Design review of a nanobody against an anti-sigma factor antagonist

The target was an anti-sigma factor antagonist: MQVIESGVEDLNLAALEGRLDTATVPAVEQDLLALVKGKGLVLDLSGVRFVSSAGLRVLLKAAKAARAGGSGFAACGLQPAVHEVFEIGGFLQIIPTFATRGEAIAALR

The starting nanobody, numbered sequentially rather than by an antibody scheme, was: QVQLQESGGGLVQAGGSLRLSCAASGNTSSIYDMGWYRQAPGKEREFVAAIDRYGYTEYADSVKGRFTISRDNAKNTVYLQMNSLKPEDTAVYYCASNAELYWGQGTQVTVSS

Predicted starting complex, target first:
């Protein structure tokens, strides 16, 4: 997971790559949850080619944590296969998604 | 809206086997995955196994090699075959869909030593 300067105070930006599944989620879950605490988070998923049930669970957990703390959470750059997962599972209604980092940042400021 | 109904729980001796079923009804075309969670008394609910609409499966480390999740698409039903059961597997087992968006009511599994 790469943390990136967002250009906006109280807003974190991070990028993930590869797969979000049972094998990879443990390495990122704690850091992801820390990033949504006290600040908003834009999560760039453009490098993510696959999201399993484990990946969906951690993203929902981050969204719940952001809501509980009064901060925003958005995703951007979903590849078509990942977008389909979000669409079928009803996750587009829970996690705002945008084409670009800039759009996601604008939506959360 | 999706409804989930578990069945197949019960009492079994350590080393034994049990098969849980979870039947989905309602808006089943919106189901992306189905899975099993469990909650022992005084503990947090924990992930056990999941299977997505394309057949990809995932398991908690504590059950790998002993539990198998499978699905019957024609029946909108997933199964959890639990082999080599241990007293530590005693819990209420819950079916869930779309990660954790929809939940069943739970079925008790008790493994006696």
């Amino acid at each position: 997971m790469q943390v990136i300067e967002s250009g906006v105070e109280d807003l974190n930006l991070a990028a993930l790559e590869g797969r979000l599944d049972t094998a990879t989620v443990p390495a990122v879950e704690q850091d992801l949850l820390a990033l949504v605490k006290g600040k908003g988070l834009v999560l760039d998923l453009s490098g993510v080619r696959f999201v399993s049930s484990a990946g969906l669970r951690v993203l929902l957990k981050a969204a719940k944590a952001a809501r509980a703390g009064g901060s925003g959470f958005a995703a951007c750059g979903l590849q078509p296969a990942v977008h389909e997962v979000f669409e079928i599972g009803g996750f587009l209604q829970i996690i705002p998604t945008f084409a670009t980092r800039g759009e996601a940042i604008a939506a959360l400021r | 809206q999706v409804q989930l109904q578990e069945s197949g729980g019960g009492l079994v001796q350590a080393g034994g086997s049990l098969r849980l079923s979870c039947a989905a009804s309602g808006n089943t075309s919106s189901i992306y995955d189905m899975g099993w969670y469990r909650q022992a008394p005084g503990k947090e609910r924990e992930f056990v196994a999941a299977i997505d609409r394309y057949g990809y499966t995932e398991y908690a480390d504590s059950v790998k090699g002993r539990f198998t999740i499978s699905r019957d698409n024609a029946k909108n039903t997933v199964y959890l075959q639990m082999n080599s059961l241990k007293p530590e597997d005693t819990a209420v087992y819950y079916c869930a869909s779309n990660a954790e968006l929809y939940w069943g009511q739970g079925t008790q599994v008790t493994v006696s030593s």

Every structure and outcome here was computed, and none was measured in a laboratory.

Step 1 made the swap Y32F in the binder's CDR1, where Tyr32 rested against the target's helical residues Leu56, Val85 and Ile88. Where Y32F was made, predicted affinity was roughly preserved, and the starting sequence remained the working design. Phe32 kept Leu56 and Val85 but lost Ile88, suggesting that the tyrosine hydroxyl contributed little.

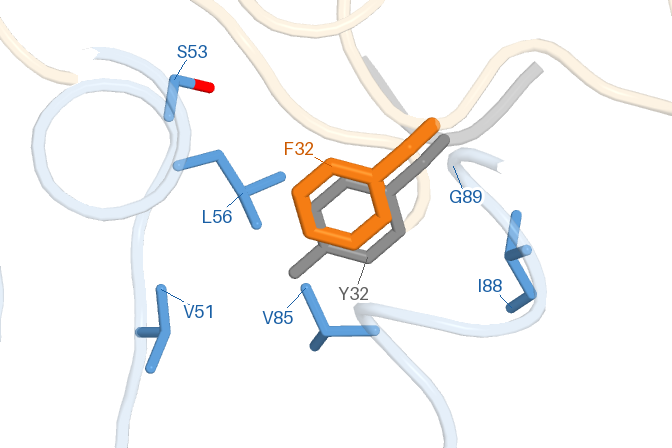
Y32F is shown with the old side chain gray, the new one orange, and target residues including Leu56, Val85 and Ile88 blue. In every panel, a dashed line is a polar contact in that particular model; the text counts only contacts that most of the models share.

Step 2 tried E58K in CDR2. Glu58 hydrogen-bonded to the target backbone at Thr22, Ser53 and Ala54 and to the side chains of Thr22 and Ser52, while also leaning on Thr22. The swap greatly weakened predicted affinity and was dropped. No reliable pose emerged, probably because a positive amine cannot accept hydrogen bonds as a carboxylate does.

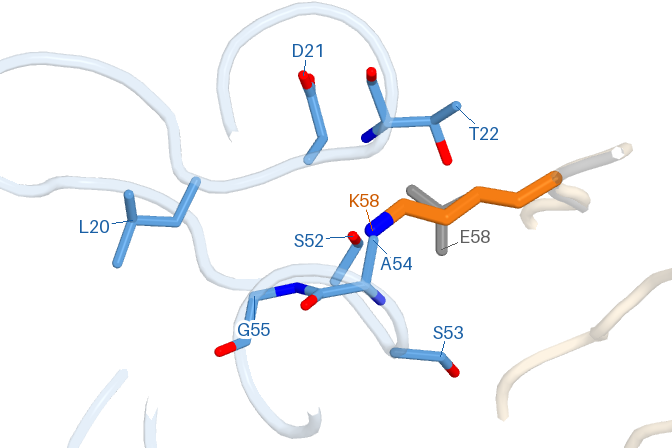
E58K is laid onto the earlier pose, beside target Thr22, Ser52, Ser53 and Ala54.

Step 3 placed a short polar residue in that same hydrogen-bond network with E58T. Should it be adopted, the prediction ran, the target would be held far more weakly, so Glu58 stayed. The binder's placement became uncertain. Threonine can form hydrogen bonds, but it likely lacked the reach and charge to engage several donors together.

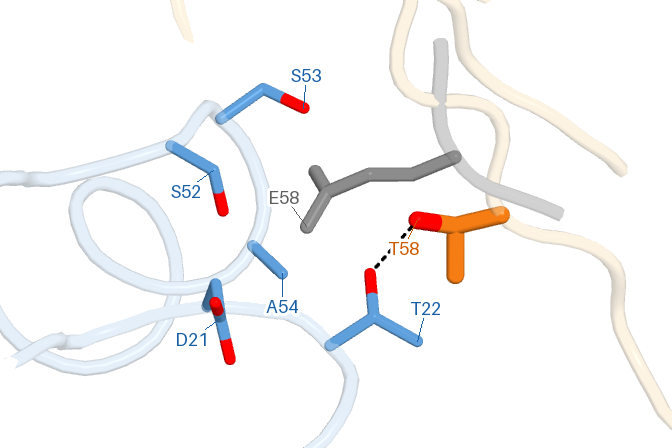
E58T is shown with target Asp21, Thr22, Ser52, Ser53 and Ala54.

Step 4, E58A, trimmed the same glutamate to a methyl group. This yielded a much looser binder in the prediction, again without a dependable pose, and was discarded. Since alanine adds neither bulk nor positive charge, loss of the carboxylate was the simplest explanation for all three results at this position.

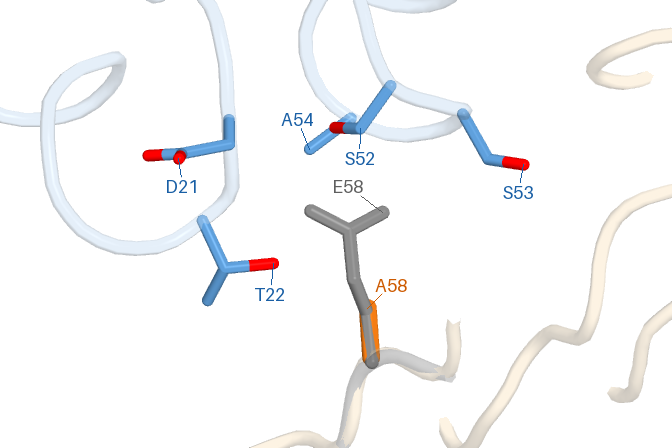
E58A is laid onto the earlier pose, near target Thr22, Ser52, Ser53 and Ala54.

Step 5 combined I31A+Y32H in CDR1. Ile31 only grazed target Ile88, while Tyr32 lay against Leu56, Val85 and Ile88. Modeling suggested that the pair loosened binding greatly relative to the working design, and it was set aside. With no trustworthy pose and two simultaneous swaps, neither could be singled out.

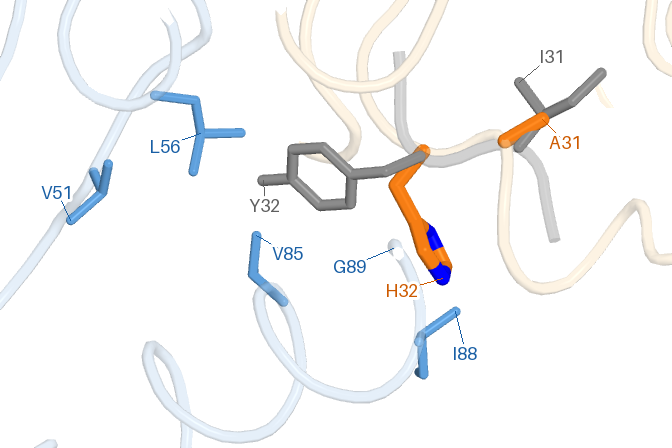
I31A+Y32H is shown with target Leu56, Val85, Ile88 and Gly89.

Step 6 made S30G+Y32H, changing the same tyrosine along with CDR1's Ser30, which brushed target Ile88 and Gly89. With these introduced, the computed verdict for binding was improvement, and the variant became the working design. Gly30 remained at the margin, and His32 packed against Val85 alone. The contacts did not explain the gain. Histidine was evidently acceptable here, however, which cast suspicion on I31A in the previous step.

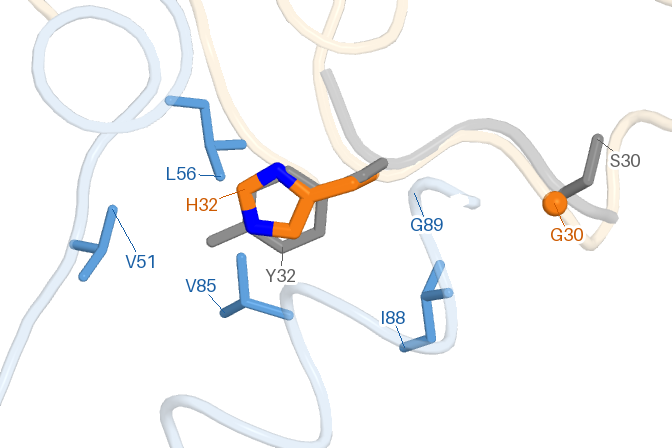
S30G+Y32H is shown with target Leu56, Val85, Ile88 and Gly89.

Step 7 introduced Y54G+Y56F in CDR2. Tyr54 hydrogen-bonded to target Glu84, and Tyr56 lay against the target's loop residues Phe50 and Ser52. Where both swaps were made, predicted affinity fell steeply, and neither was kept. The complex could not be placed reliably. Glycine may have made CDR2 too flexible, or the Tyr56 hydroxyl may have mattered, but the pair could not separate these possibilities.

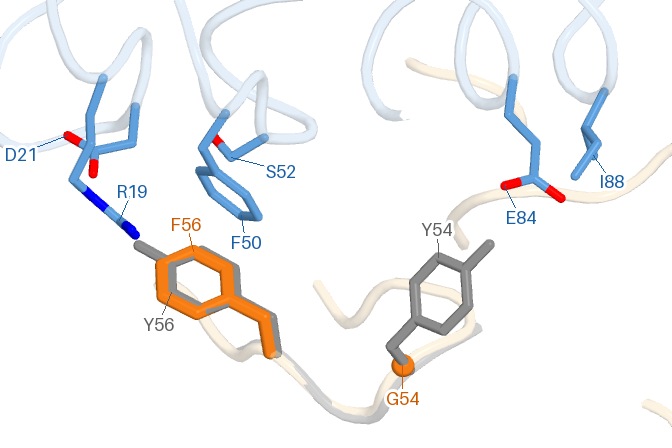
Y54G+Y56F is shown with target Arg19, Phe50, Ser52 and Glu84.

Step 8 tried G30Y+Y54K, replacing the glycine that skimmed target Ile88 and Gly89 and the tyrosine bonded to Glu84. The pair weakened predicted affinity and was dropped. Tyr30 gained no real packing despite its size, and Lys54 found no lasting partner, even with a charge complementary to Glu84. Either swap could have caused the loss.

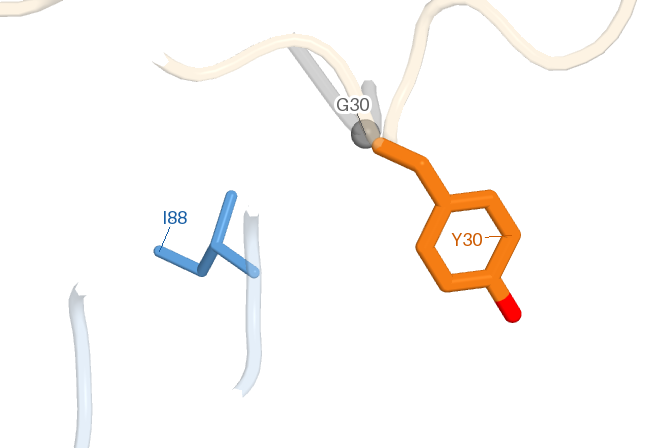
G30Y is shown beside target Ile88.

Step 9, G30S, restored the original serine at the edge of target Ile88 and Gly89. Were it adopted, the target was expected to be held about equally tightly, so the working design kept Gly30. Serine made the same faint contacts. This reversal suggested that Y32H had supplied most of the gain in step 6.

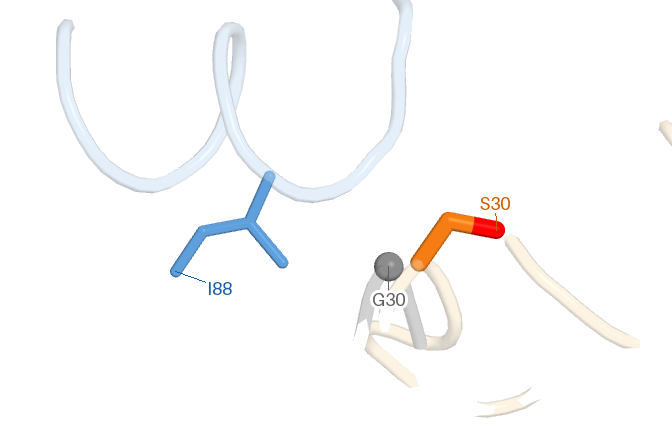
G30S is shown beside target Ile88.

Step 10 combined H32L+L101E. His32 touched target Val85, while Leu101 in CDR3 sat against a helical patch formed by the target's Leu60, Phe91 and Ile94. The pair yielded a far looser predicted binder and was rejected. No credible pose remained. Pressing a carboxylate against hydrophobic residues was a plausible cost, although losing the ring at position 32 may also have contributed.

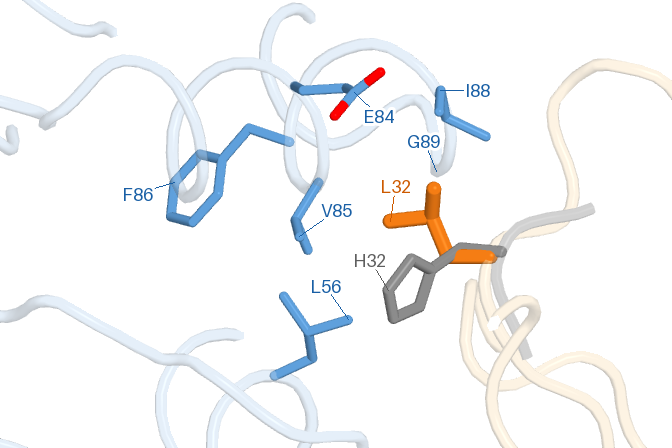
H32L is laid onto the earlier pose, near target Leu56, Val85 and Ile88.

Step 11 made L101I alone, at the same patch of target Leu60, Phe91 and Ile94. Modeling suggested much looser binding than for the working design, so Leu101 stayed. The pose was too uncertain to assign contacts. Isoleucine is similarly hydrophobic but branches closer to the backbone, so side-chain shape appeared to matter here.

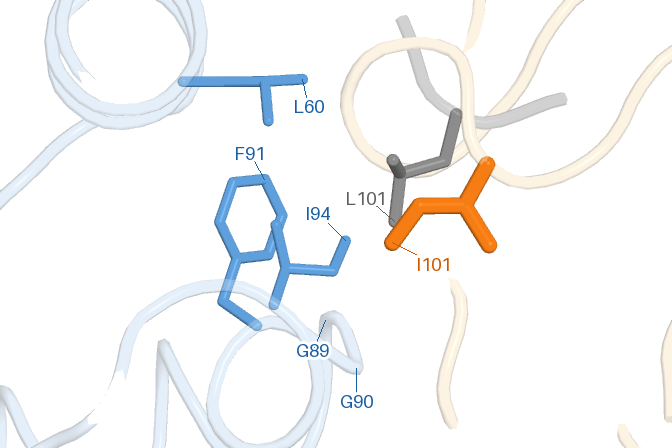
L101I is shown with target Leu60, Phe91 and Ile94.

Step 12 tried D33G in CDR1, where Asp33 both touched and hydrogen-bonded to target Ser53. With glycine introduced, the computed verdict was severe impairment of binding, and the swap was discarded. The binder had no well-defined placement. Loss of the hydrogen bond, added loop flexibility, or both could have been responsible.

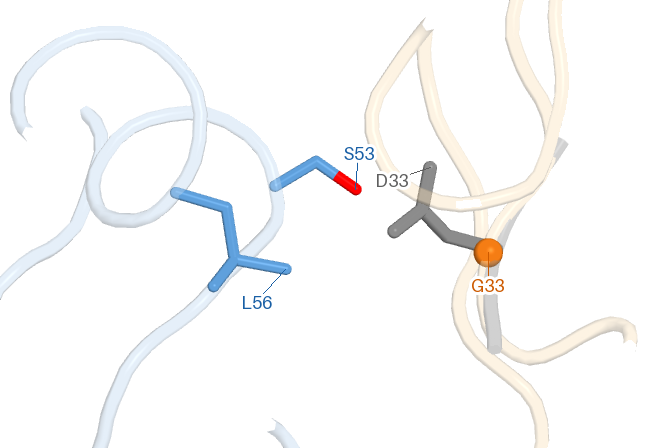
D33G is laid onto the earlier pose, beside target Ser53 and Leu56.

Step 13, Y54N, put a small amide in place of the CDR2 tyrosine that bonded to target Glu84. Where this swap was made, predicted affinity climbed, and Asn54 joined Gly30 and His32 in the working design. Asn54 had no persistent target contact, so the Glu84 bond appeared dispensable. The contacts did not account for the gain, though asparagine often suits tight turns and may have helped the loop's shape.

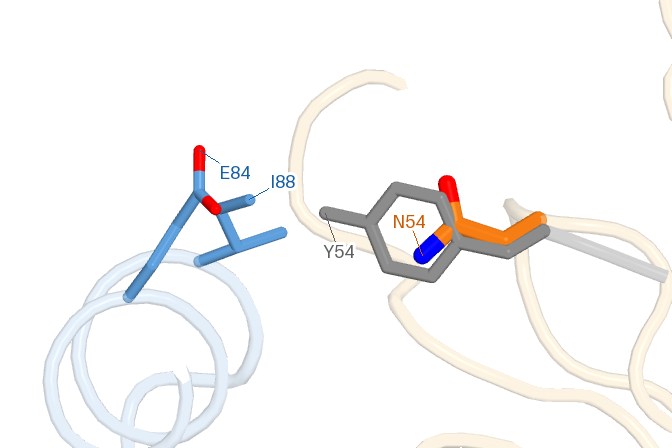
Y54N is shown with target Glu84 and Ile88.

Step 14, H32Y, returned tyrosine to the position where histidine touched only target Val85. It weakened predicted affinity, and His32 was retained. Tyr32 regained Leu56 and Ile88 alongside Val85, so touching more of the target did not in itself make a better design. The result supported the earlier inference that Y32H had helped.

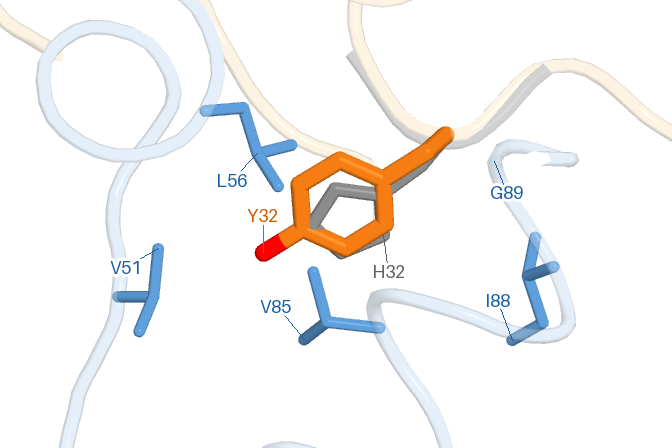
H32Y is shown with target Leu56, Val85 and Ile88.

Step 15 paired G30S+L101I. Gly30 lightly touched target Ile88 and Gly89, and Leu101 covered Leu60, Phe91 and Ile94. Were the pair adopted, the target was predicted to be held more weakly, so it was left out. Both new residues kept their predecessors' contacts. Steps 9 and 11 pointed to isoleucine as the likelier cause, perhaps through a poorer fit to the same patch. The penalty was milder in this background, which included Asn54, but the contacts did not show why.

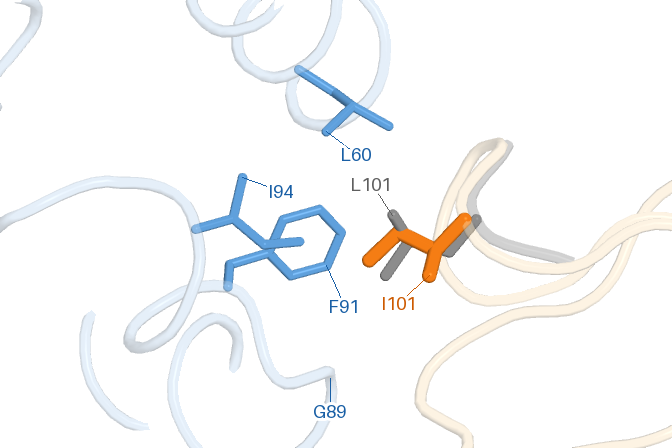
L101I is shown with target Leu60, Gly89, Phe91 and Ile94.

Step 16 made R53I in CDR2, where the binder's Arg53 lay against target Ile88. The swap yielded a looser predicted binder and was not carried forward. Ile53 made no consistent contact with the target. Arginine's long, flexible side chain probably reached a surface that the shorter isoleucine could not, however suitable its hydrophobic character.

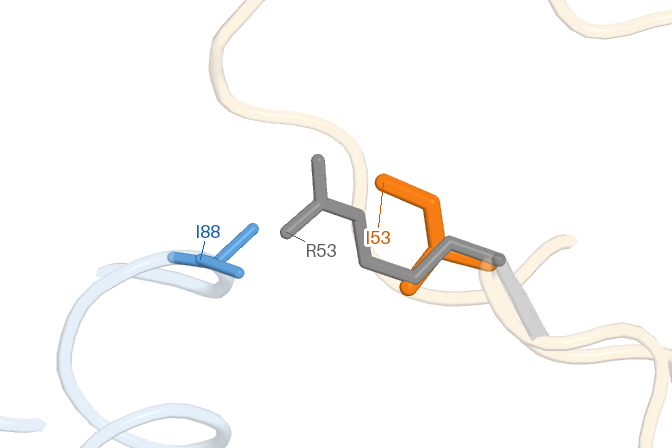
R53I is shown beside target Ile88.

Step 17 tried G30L, enlarging the residue that grazed target Ile88 and Gly89. The modeled complex suggested looser binding than for the working design, and Gly30 stayed. Leu30 still made only glancing contact. Together with the serine and tyrosine variants, this suggested that bulk here earned no packing and might disturb CDR1.

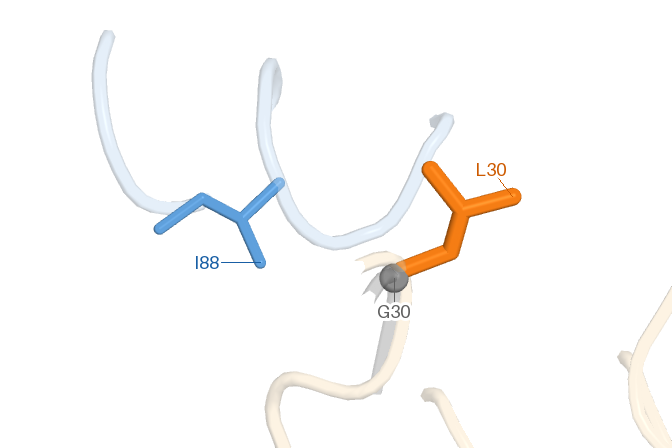
G30L is shown beside target Ile88.

Step 18, H32W, put a larger ring system where histidine met target Val85. With tryptophan introduced, the computed verdict for binding was improvement, and it entered the working design. Trp32 packed against both Val85 and Ile88, although the binder's framework Tyr37 lost a hydrogen bond to target Arg57. The indole may have covered this hydrophobic surface better. Size alone could not explain why histidine had beaten tyrosine, but both favored residues had a ring NH and did not pack against Leu56, hinting that ring chemistry or placement mattered.

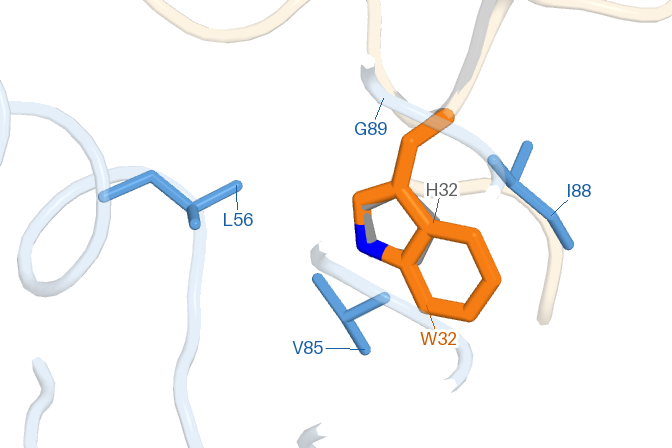
H32W is shown with target Leu56, Val85, Ile88 and Gly89.

Step 19 made Y56T in CDR2, where Tyr56 hydrogen-bonded to target Arg19 and rested on Phe50 and Ser52. Where this swap was made, predicted affinity dropped sharply, so Tyr56 was kept. No convincing pose was found. Threonine retained a hydroxyl but probably could neither reach Arg19 nor replace the ring against Phe50.

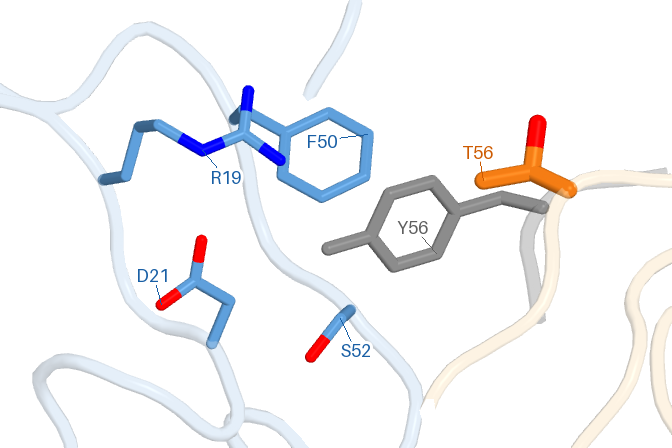
Y56T is shown with target Arg19, Asp21, Phe50 and Ser52.

The best design overall came from step 18 and carried S30G+Y32W+Y54N relative to the start. It had a confidently modeled interface and was predicted to bind far better than the starting nanobody.

Its sequence was: QVQLQESGGGLVQAGGSLRLSCAASGNTSGIWDMGWYRQAPGKEREFVAAIDRNGYTEYADSVKGRFTISRDNAKNTVYLQMNSLKPEDTAVYYCASNAELYWGQGTQVTVSS

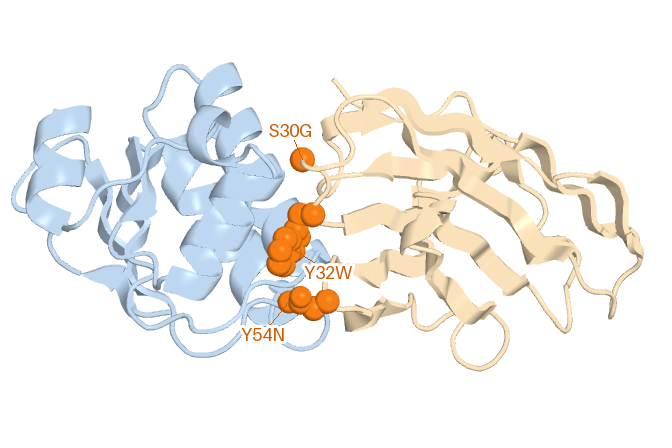
The whole final complex is shown with the target pale blue, the binder pale orange, and the side chains changed by S30G+Y32W+Y54N as orange spheres.

Against this target, the predictions favored a binder with precise polar anchors flanked by well-fitted packing. Glu58 supplied a carboxylate to the target's Thr22, Ser52, Ser53 and Ala54, Asp33 bonded to target Ser53, and Tyr56 offered a ring to Phe50 and a hydrogen bond to Arg19. At binder position 101, leucine suited the target's Leu60, Phe91 and Ile94 better than its isomer did. The binder's Tyr37, Phe47, Ala99 and Glu100 also packed around target Arg57, and Asn98 bonded to the backbone of target Gly89, but none of these was varied.

The predicted gains came from tryptophan, or less strongly histidine, at binder position 32 facing target Val85, and from asparagine at position 54, which needed no steady target contact. The predictions also favored a small residue at position 30 and the long arginine at 53. They argued against removing either acidic anchor, shortening Tyr56 or adding bulk at 30. Ala31, Gly54, Phe56, Leu32 and Glu101 appeared only in pairs with large predicted losses, so each remained suspect without being individually ruled out.